The target was a toxin subunit of a toxin-antitoxin system from Ignavibacteriota, possibly a single domain of that protein.

Target sequence: MSLTKEKILEELRNRKDILINEYDVKSISLAGSYATNKNNENSDIDFIVEFNKASYDSLFNLKNFLENLFTKRVDIIRLRPSIKKRSLDLIKKDMINV

Starting sequence of the 89-residue minibinder: MSEEEIVAGMTDAQAIIYLKRRGGYDPNVMFWAIYQFLAIFPGDDDEDDAVALEVAEEAIEDLRRRHPRRHRRDLRRLLRRLRRLRRQQ

The predicted pose of the binder on its target:
Amino acid sequence: MSLTKEKILEELRNRKDILINEYDVKSISLAGSYATNKNNENSDIDFIVEFNKASYDSLFNLKNFLENLFTKRVDIIRLRPSIKKRSLDLIKKDMINV
Amino acid sequence: MSEEEIVAGMTDAQAIIYLKRRGGYDPNVMFWAIYQFLAIFPGDDDEDDAVALEVAEEAIEDLRRRHPRRHRRDLRRLLRRLRRLRRQQ
């Protein structure tokens, strides 16, 4: 019934090939309330994603795919070289690599 | 060189400020810059972050007015998040 950290990680592992081959994903990690088990029924699922070629189309398509997969609102933080160090340190603190 | 490529080397705050000052920006490029900026907003210690926060609110209102169907759900959410962050400032 309720979506958990473990269920999210399992679904991502099962779809790793699709994420890499169809959505240009280099790496994906779970973050936020689901990564720390502080989620509730209204929580968004936060992902941290690095893309190989990165485009706004890739970001949009991945967001839609994951929202449909989990039937929940998804936020994606795109890792890129221009992210400020302070922001990067904050987002890496609690993330779980898949 | 596309706008996406030009701003790729900037922080999200710098991208927002640049696009607004330039004018005539690609609505998708501005939307995603604001989206990324607000997703990882670390606080108000940085001068660029403070300016970008103000500029982003105006830009969201412009995007909603000029492109009412584009990113509508996300723009409404971003506006709520942005206003919450500004009250904390």
């Amino acid at each position: 019934m309720s979506l958990t950290k473990e269920k999210i990680l399992e679904e991502l592992r099962n779809r790793k090939d699709i994420l890499i081959n169809e959505y240009d994903v280099k790496s994906i990690s779970l973050a936020g309330s689901y990564a720390t088990n502080k989620n509730n029924e209204n929580s968004d699922i936060d992902f941290i994603v690095e893309f190989n070629k990165a485009s706004y189309d890739s970001l949009f398509n991945l967001k839609n795919f994951l929202e449909n997969l989990f039937t929940k609102r998804v936020d994606i933080i795109r890792l890129r070289p221009s992210i400020k160090k302070r922001s990067l340190d904050l987002i890496k603190k609690d993330m779980i690599n898949v | 060189m596309s706008e996406e490529e030009i701003v790729a080397g900037m922080t999200d705050a710098q991208a927002i400020i640049y696009l607004k000052r330039r004018g005539g920006y690609d609505p998708n490029v501005m939307f995603w810059a604001i989206y990324q900026f607000l997703a990882i907003f670390p606080g108000d210690d940085d001068e660029d972050d403070a300016v970008a926060l103000e500029v982003a609110e105006e830009a969201i209102e412009d995007l909603r007015r000029r492109h009412p169907r584009r990113h509508r759900r996300d723009l409404r959410r971003l506006l709520r998040r942005l206003r919450r962050l500004r009250r904390q400032q």

All structures and effects described here came from computation, and none was measured by experiment.

Trial 1 changed P to T at binder position 42. This loop proline had rested against the target's R86 and hydrogen-bonded to it through the backbone. Predicted affinity after the substitution stood above that of the starting design, and the variant became the reference, the best design so far and the basis for the next trial. T42 gave up R86 and lay against the target's S87 and L90. Replacing the rigid proline probably let the loop settle differently along that target helix.

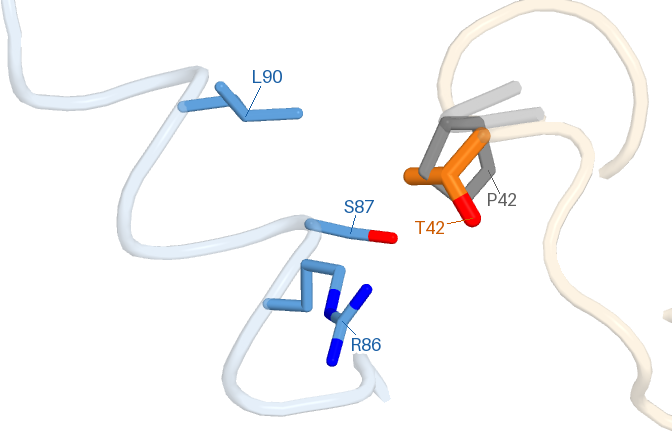
P to T at position 42 near the target's R86, S87 and L90, with the old side chain gray, the new one orange and target residues blue. Throughout, dashed lines are the polar contacts of just the one model drawn; the text goes by what most predictions agree on, which may be fewer bonds.

Trial 2 changed D to H at position 49, in helix 4, and R to L at position 73, in helix 5. D49 had formed a salt bridge with the target's K84, while the binder's R73 had sat near the like-charged R73 of the target. Per the model, the pair probably impaired recognition, and it was dropped. Neither new residue kept a steady contact, and the binder's I40 lost its backbone hydrogen bond to the target's S87. Losing the salt bridge may have outweighed any relief from repulsion.

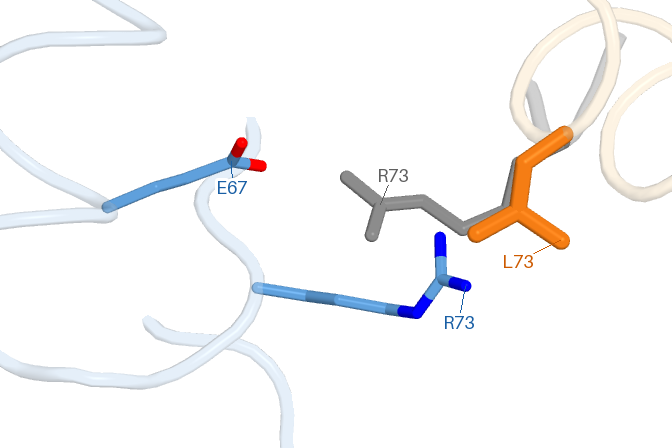
R to L at position 73, with the target's E67 and R73.

Trial 3 changed V to T at position 29, in helix 3, and R to E at position 77, in helix 5. V29 had touched the target's Y56. R77 had formed salt bridges with the target's D44 and D75 and lain against its R73 despite their like charge. The variant was predicted to be a poorer binder than the reference and was set aside. T29 still met Y56, but E77 only grazed R73. Placing a negative charge near the aspartates was the likelier cause.

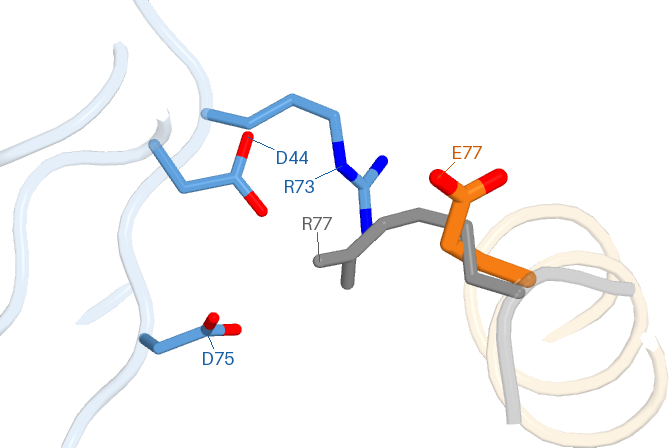
R to E at position 77, with the target's D44, R73 and D75.

Trial 4 changed N to R at position 28 and W to L at position 32, both in helix 3. N28 had hardly reached the target's Y56, whereas W32 had covered Y56, L59 and F60. Placed in the reference, these substitutions favorably shifted predicted binding, and both were kept. R28 lay against Y56, and L32 retained the tryptophan's partners. The binder's F31 now reached F60, its Y35 reached L59 and its H71 hydrogen-bonded to Y56, although E4 and V29 stopped packing against Y56. The smaller leucine may have let its neighbors close over this hydrophobic patch, but R28 could equally have contributed.

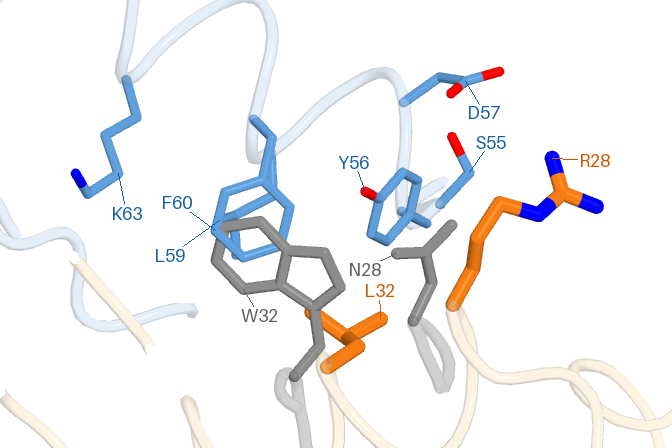
W to L at position 32 and N to R at position 28, with the target's S55, Y56, D57, L59, F60 and K63.

Trial 5 changed Q to D at position 36, in helix 3, and H to F at loop position 67. Q36 had hydrogen-bonded to the target's R78 and touched its R80, while H67 had no steady partner. Computed affinity rose above that of the reference, and both substitutions were carried forward. D36 lay against both arginines and formed a salt bridge with R78. F67 brushed the target's Y56, and the binder's F31 and L32 gained contact with Y56 and S55, respectively. An acid plausibly suited this basic site, though the trial did not separate the two changes.

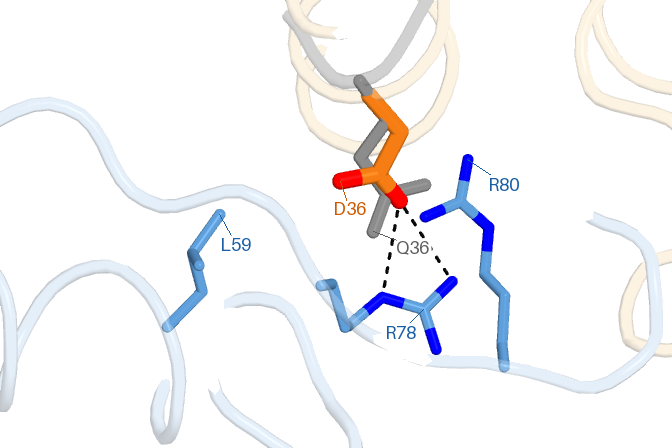
Q to D at position 36, with the target's L59, R78 and R80.

Trial 6 changed D to N at position 36 and R to Y at position 77. D36 had been paired with the target's R78, and R77 with its D44 and D75. According to the model, recognition was probably severely impaired, so the reference stayed. N36 touched only R80, and Y77 scarcely reached D75. Removing complementary charges at two sites at once likely explained the size of the loss.

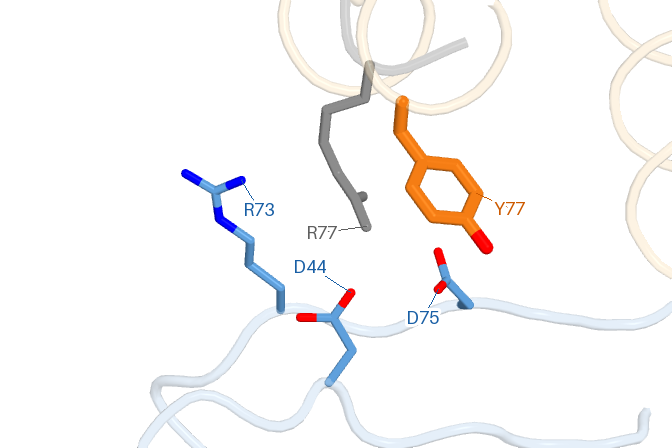
R to Y at position 77, with the target's D44, R73 and D75.

Trial 7 changed R to H at position 70 and R to K at position 77, both in helix 5. R70 had leaned on the target's Y56, and R77 had bridged its D44 and D75. The model made this a likely poorer binder than the reference, and it was discarded. H70 had no steady contact. K77 kept the salt bridges but no longer lay against the target's R73. Elsewhere, the binder's R28 paired with D57 and its F67 settled against Y56, while E4 lost a hydrogen bond to the Y56 backbone. Either shorter side chain could have been responsible.

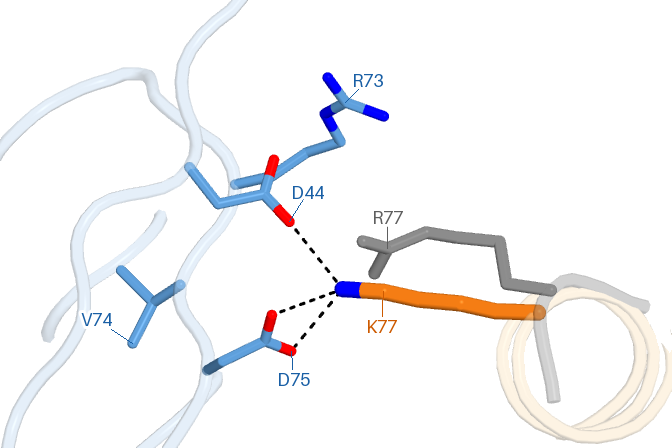
R to K at position 77, with the target's D44, R73, V74 and D75.

Trial 8 changed M to Q at position 1 and E to A at position 4. The terminal M1 had no steady partner, while E4, in helix 1, had touched the target's S55 and hydrogen-bonded to the backbone of Y56. These substitutions left predicted binding about where it was, and the reference was retained. Neither new residue held a contact, suggesting that the interactions of E4 contributed little.

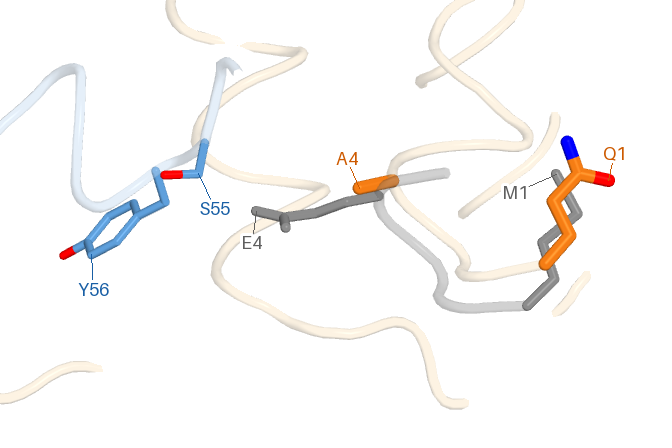
E to A at position 4 and M to Q at position 1, with the target's S55 and Y56.

Trial 9 changed I to A at position 40, in helix 3, and R to I at position 72, in helix 5. I40 had nestled against the target's I77, I83 and I91, and R72 had no steady contact. Predicted affinity stood above that of the reference, which this variant replaced. A40 only skimmed I77, R80 and S87, and I72 stayed out of contact. The binder's T42 gained a hydrogen bond to S87 and contact with L90, and its R28 paired with D57. Meanwhile E4 left the interface and Y35 came away from the target's K63. Less bulk at position 40 may have seated the neighboring loop better, but an indirect effect of I72 could not be excluded.

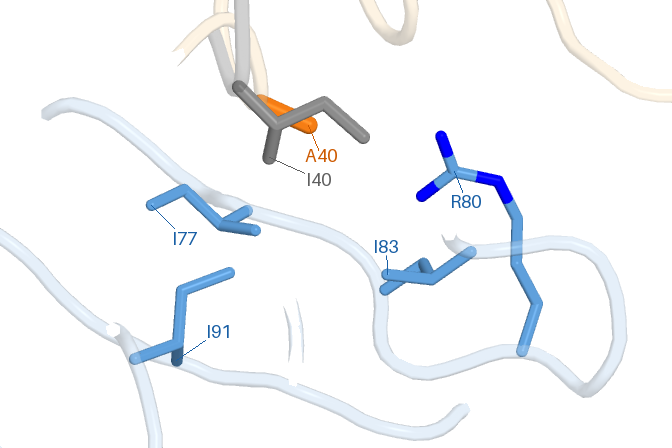
I to A at position 40, with the target's I77, R80, I83 and I91.

Trial 10 changed L to Y at position 32 and D to N at position 36. L32 had rested on the target's S55 and L59, and D36 had paired with R78. Per the model, the combination probably weakened recognition, and it was not kept. Y32 spread across S55, Y56, L59 and R78, hydrogen-bonding to R78 and the S55 backbone, while N36 made a backbone hydrogen bond to R80. Hydrogen bonds from the binder's M10 to S82 and H71 to Y56 disappeared. The added contacts apparently could not offset these losses and the missing salt bridge.

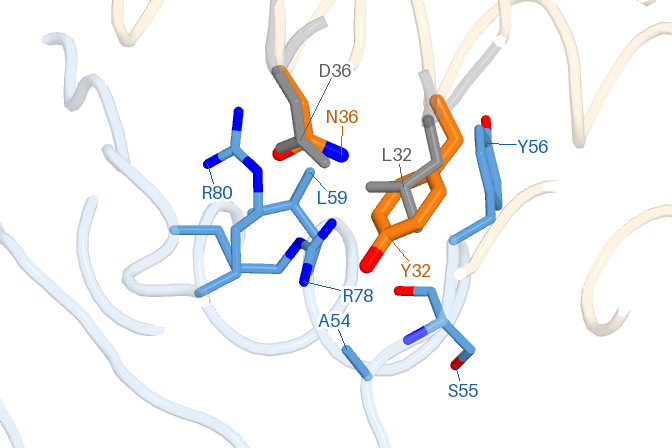
L to Y at position 32 and D to N at position 36, with the target's A54, S55, Y56, L59, R78 and R80.

Trial 11 changed L to I at position 32, which faced the target's S55 and L59, and R to K at position 77, which bridged its D44 and D75. The result was a likely poorer binder by prediction, and the reference remained. I32 kept the same partners and K77 kept the salt bridges, but packing against the target's R73 was lost, as was the hydrogen bond from the binder's T42 to S87. Both lysine variants had now fallen short, hinting that arginine's shape mattered as well as its charge, although each carried a second substitution.

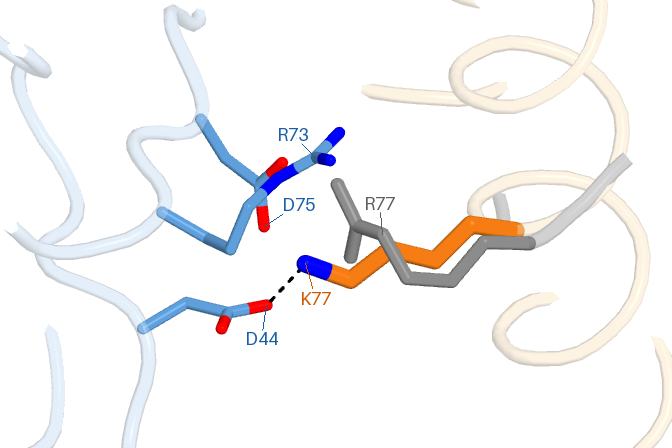
R to K at position 77, with the target's D44, R73 and D75.

Trial 12 changed A to L at position 39, in helix 3, and F to L at position 67. A39 had been in faint contact with the target's I76 and I77, and F67 had lain against Y56. In the reference, these changes left modelled binding essentially unmoved, and they were not adopted. L39 reached D75 and I77, and L67 still met Y56. However, the binder's Y35 lost contact with F60 and its T42 lost the hydrogen bond to S87, so gains and losses may have cancelled.

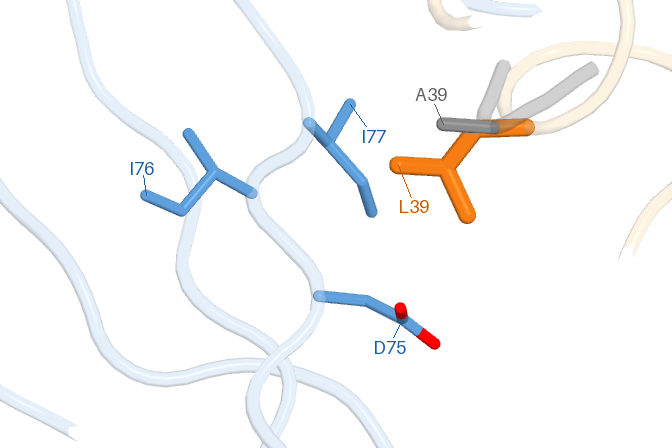
A to L at position 39, with the target's D75, I76 and I77.

Trial 13 changed D to Y at position 36 and T to S at position 42. D36 had engaged the target's R78 and R80, while T42 had hydrogen-bonded to S87 and touched L90. Expected affinity fell below that of the reference, and neither substitution was kept. Y36 lay against L59 and R78 without a salt bridge, and S42 merely grazed L90. The missing charge, the missing threonine methyl group or both could have accounted for the decline.

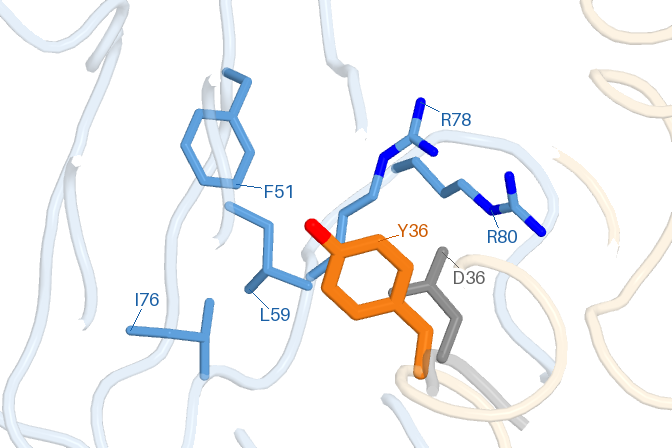
D to Y at position 36, with the target's F51, L59, I76, R78 and R80.

Trial 14 changed D to N at position 36 and H to Q at position 71, in helix 5. D36 had paired with the target's R78, while H71 had hydrogen-bonded to Y56 and rested on F60. The model indicated that recognition probably suffered, so the reference stayed. Q71 preserved the histidine's interactions and also packed against Y56, whereas N36 hardly touched either arginine. The neutralized aspartate was therefore the stronger suspect.

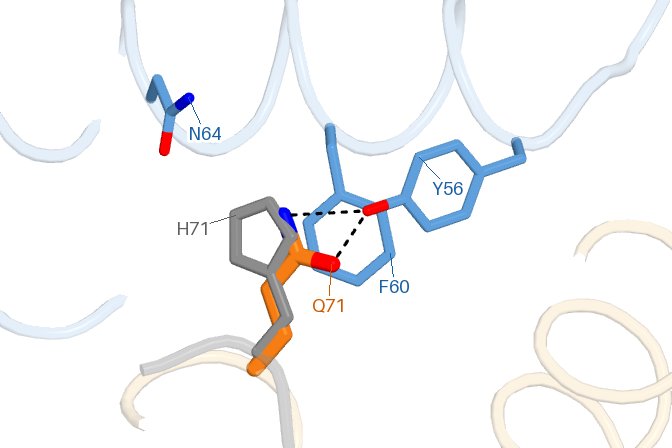
H to Q at position 71, with the target's Y56, F60 and N64.

Trial 15 changed L to N at position 78, in helix 5, where the leucine had just brushed the target's D75. The variant was predicted to be roughly on par with the reference and was not carried forward. N78 only skimmed the target's R73 and D75, consistent with a peripheral position. The binder's R77 lost its salt bridge to D75 while Y35 regained contact with K63, and the contacts did not settle why the net effect was neutral.

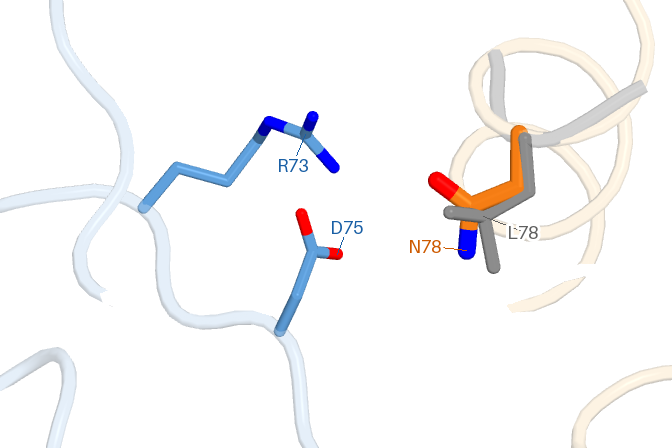
L to N at position 78, with the target's R73 and D75.

Trial 16 changed R to P at position 77, the residue that bridged the target's D44 and D75 and lay against its R73. This single substitution shifted predicted binding very unfavorably and was rejected. P77 only grazed R73, and the binder's T42 lost its hydrogen bond to S87. The lost salt bridges probably mattered, but proline also lacks a backbone NH and may have distorted helix 5.

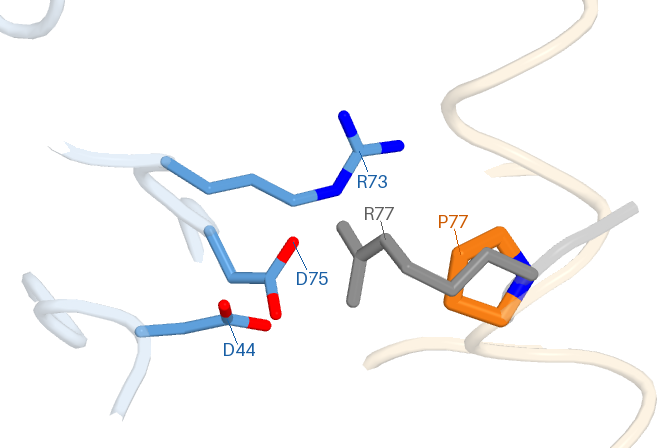
R to P at position 77, with the target's D44, R73 and D75.

Trial 17 changed D to N at position 36, where the aspartate had touched the target's R78 and R80. Predicted affinity stood below that of the reference, which was retained. N36 still touched R78 but lost the salt bridge and the contact with R80. Because asparagine is nearly the same size and nothing else was substituted, this pointed to the negative charge itself, in agreement with every earlier replacement of D36.

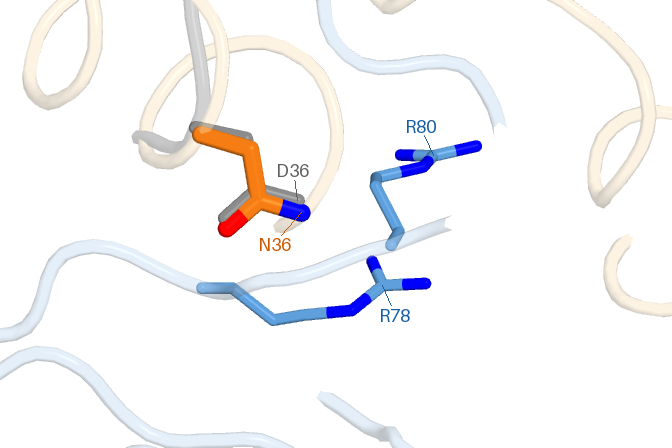
D to N at position 36, with the target's R78 and R80.

The best design overall came from trial 9. It carried R28, L32, D36, A40, T42, F67 and I72, was predicted to bind far better than the starting design, and had a confidently modelled interface.

Final sequence: MSEEEIVAGMTDAQAIIYLKRRGGYDPRVMFLAIYDFLAAFTGDDDEDDAVALEVAEEAIEDLRRRFPRRHIRDLRRLLRRLRRLRRQQ

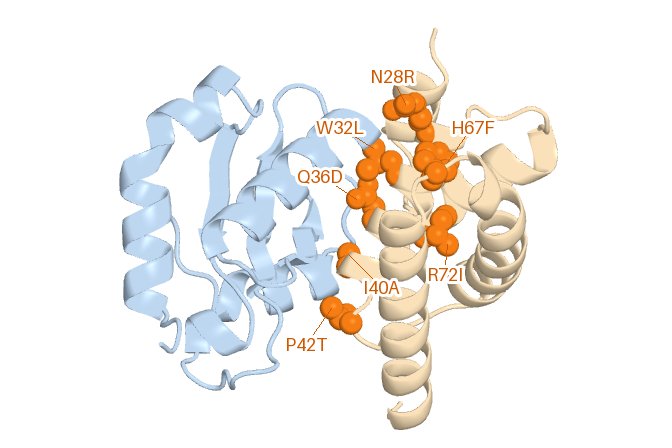
The final complex, with the target pale blue, the binder pale orange and side chains that differ from the start shown as orange spheres.

For this target, the predictions favored complementary charges around a hydrophobic patch. The clearest preferences were aspartate at binder position 36, facing the target's R78 and R80, and arginine at position 77, facing its D44 and D75. Further salt bridges joined the binder's D12 to R80, R28 to D57, D46 and D49 to K84, and D74 to K63, though none was tested alone.

The target's Y56, L59 and F60 were best covered by nonpolar or aromatic surfaces from the binder's R28, F31, L32, Y35 and F67, with H71 hydrogen-bonding to Y56. Threonine was favored at position 42, against the target's S87 and L90, and the best design had a small alanine nearby at position 40. The predictions argued against neutralizing position 36 or replacing R77, especially with proline, and even lysine appeared only in poorer variants. They also gave no reason to add bulk at positions 32 or 39 simply to make more contacts.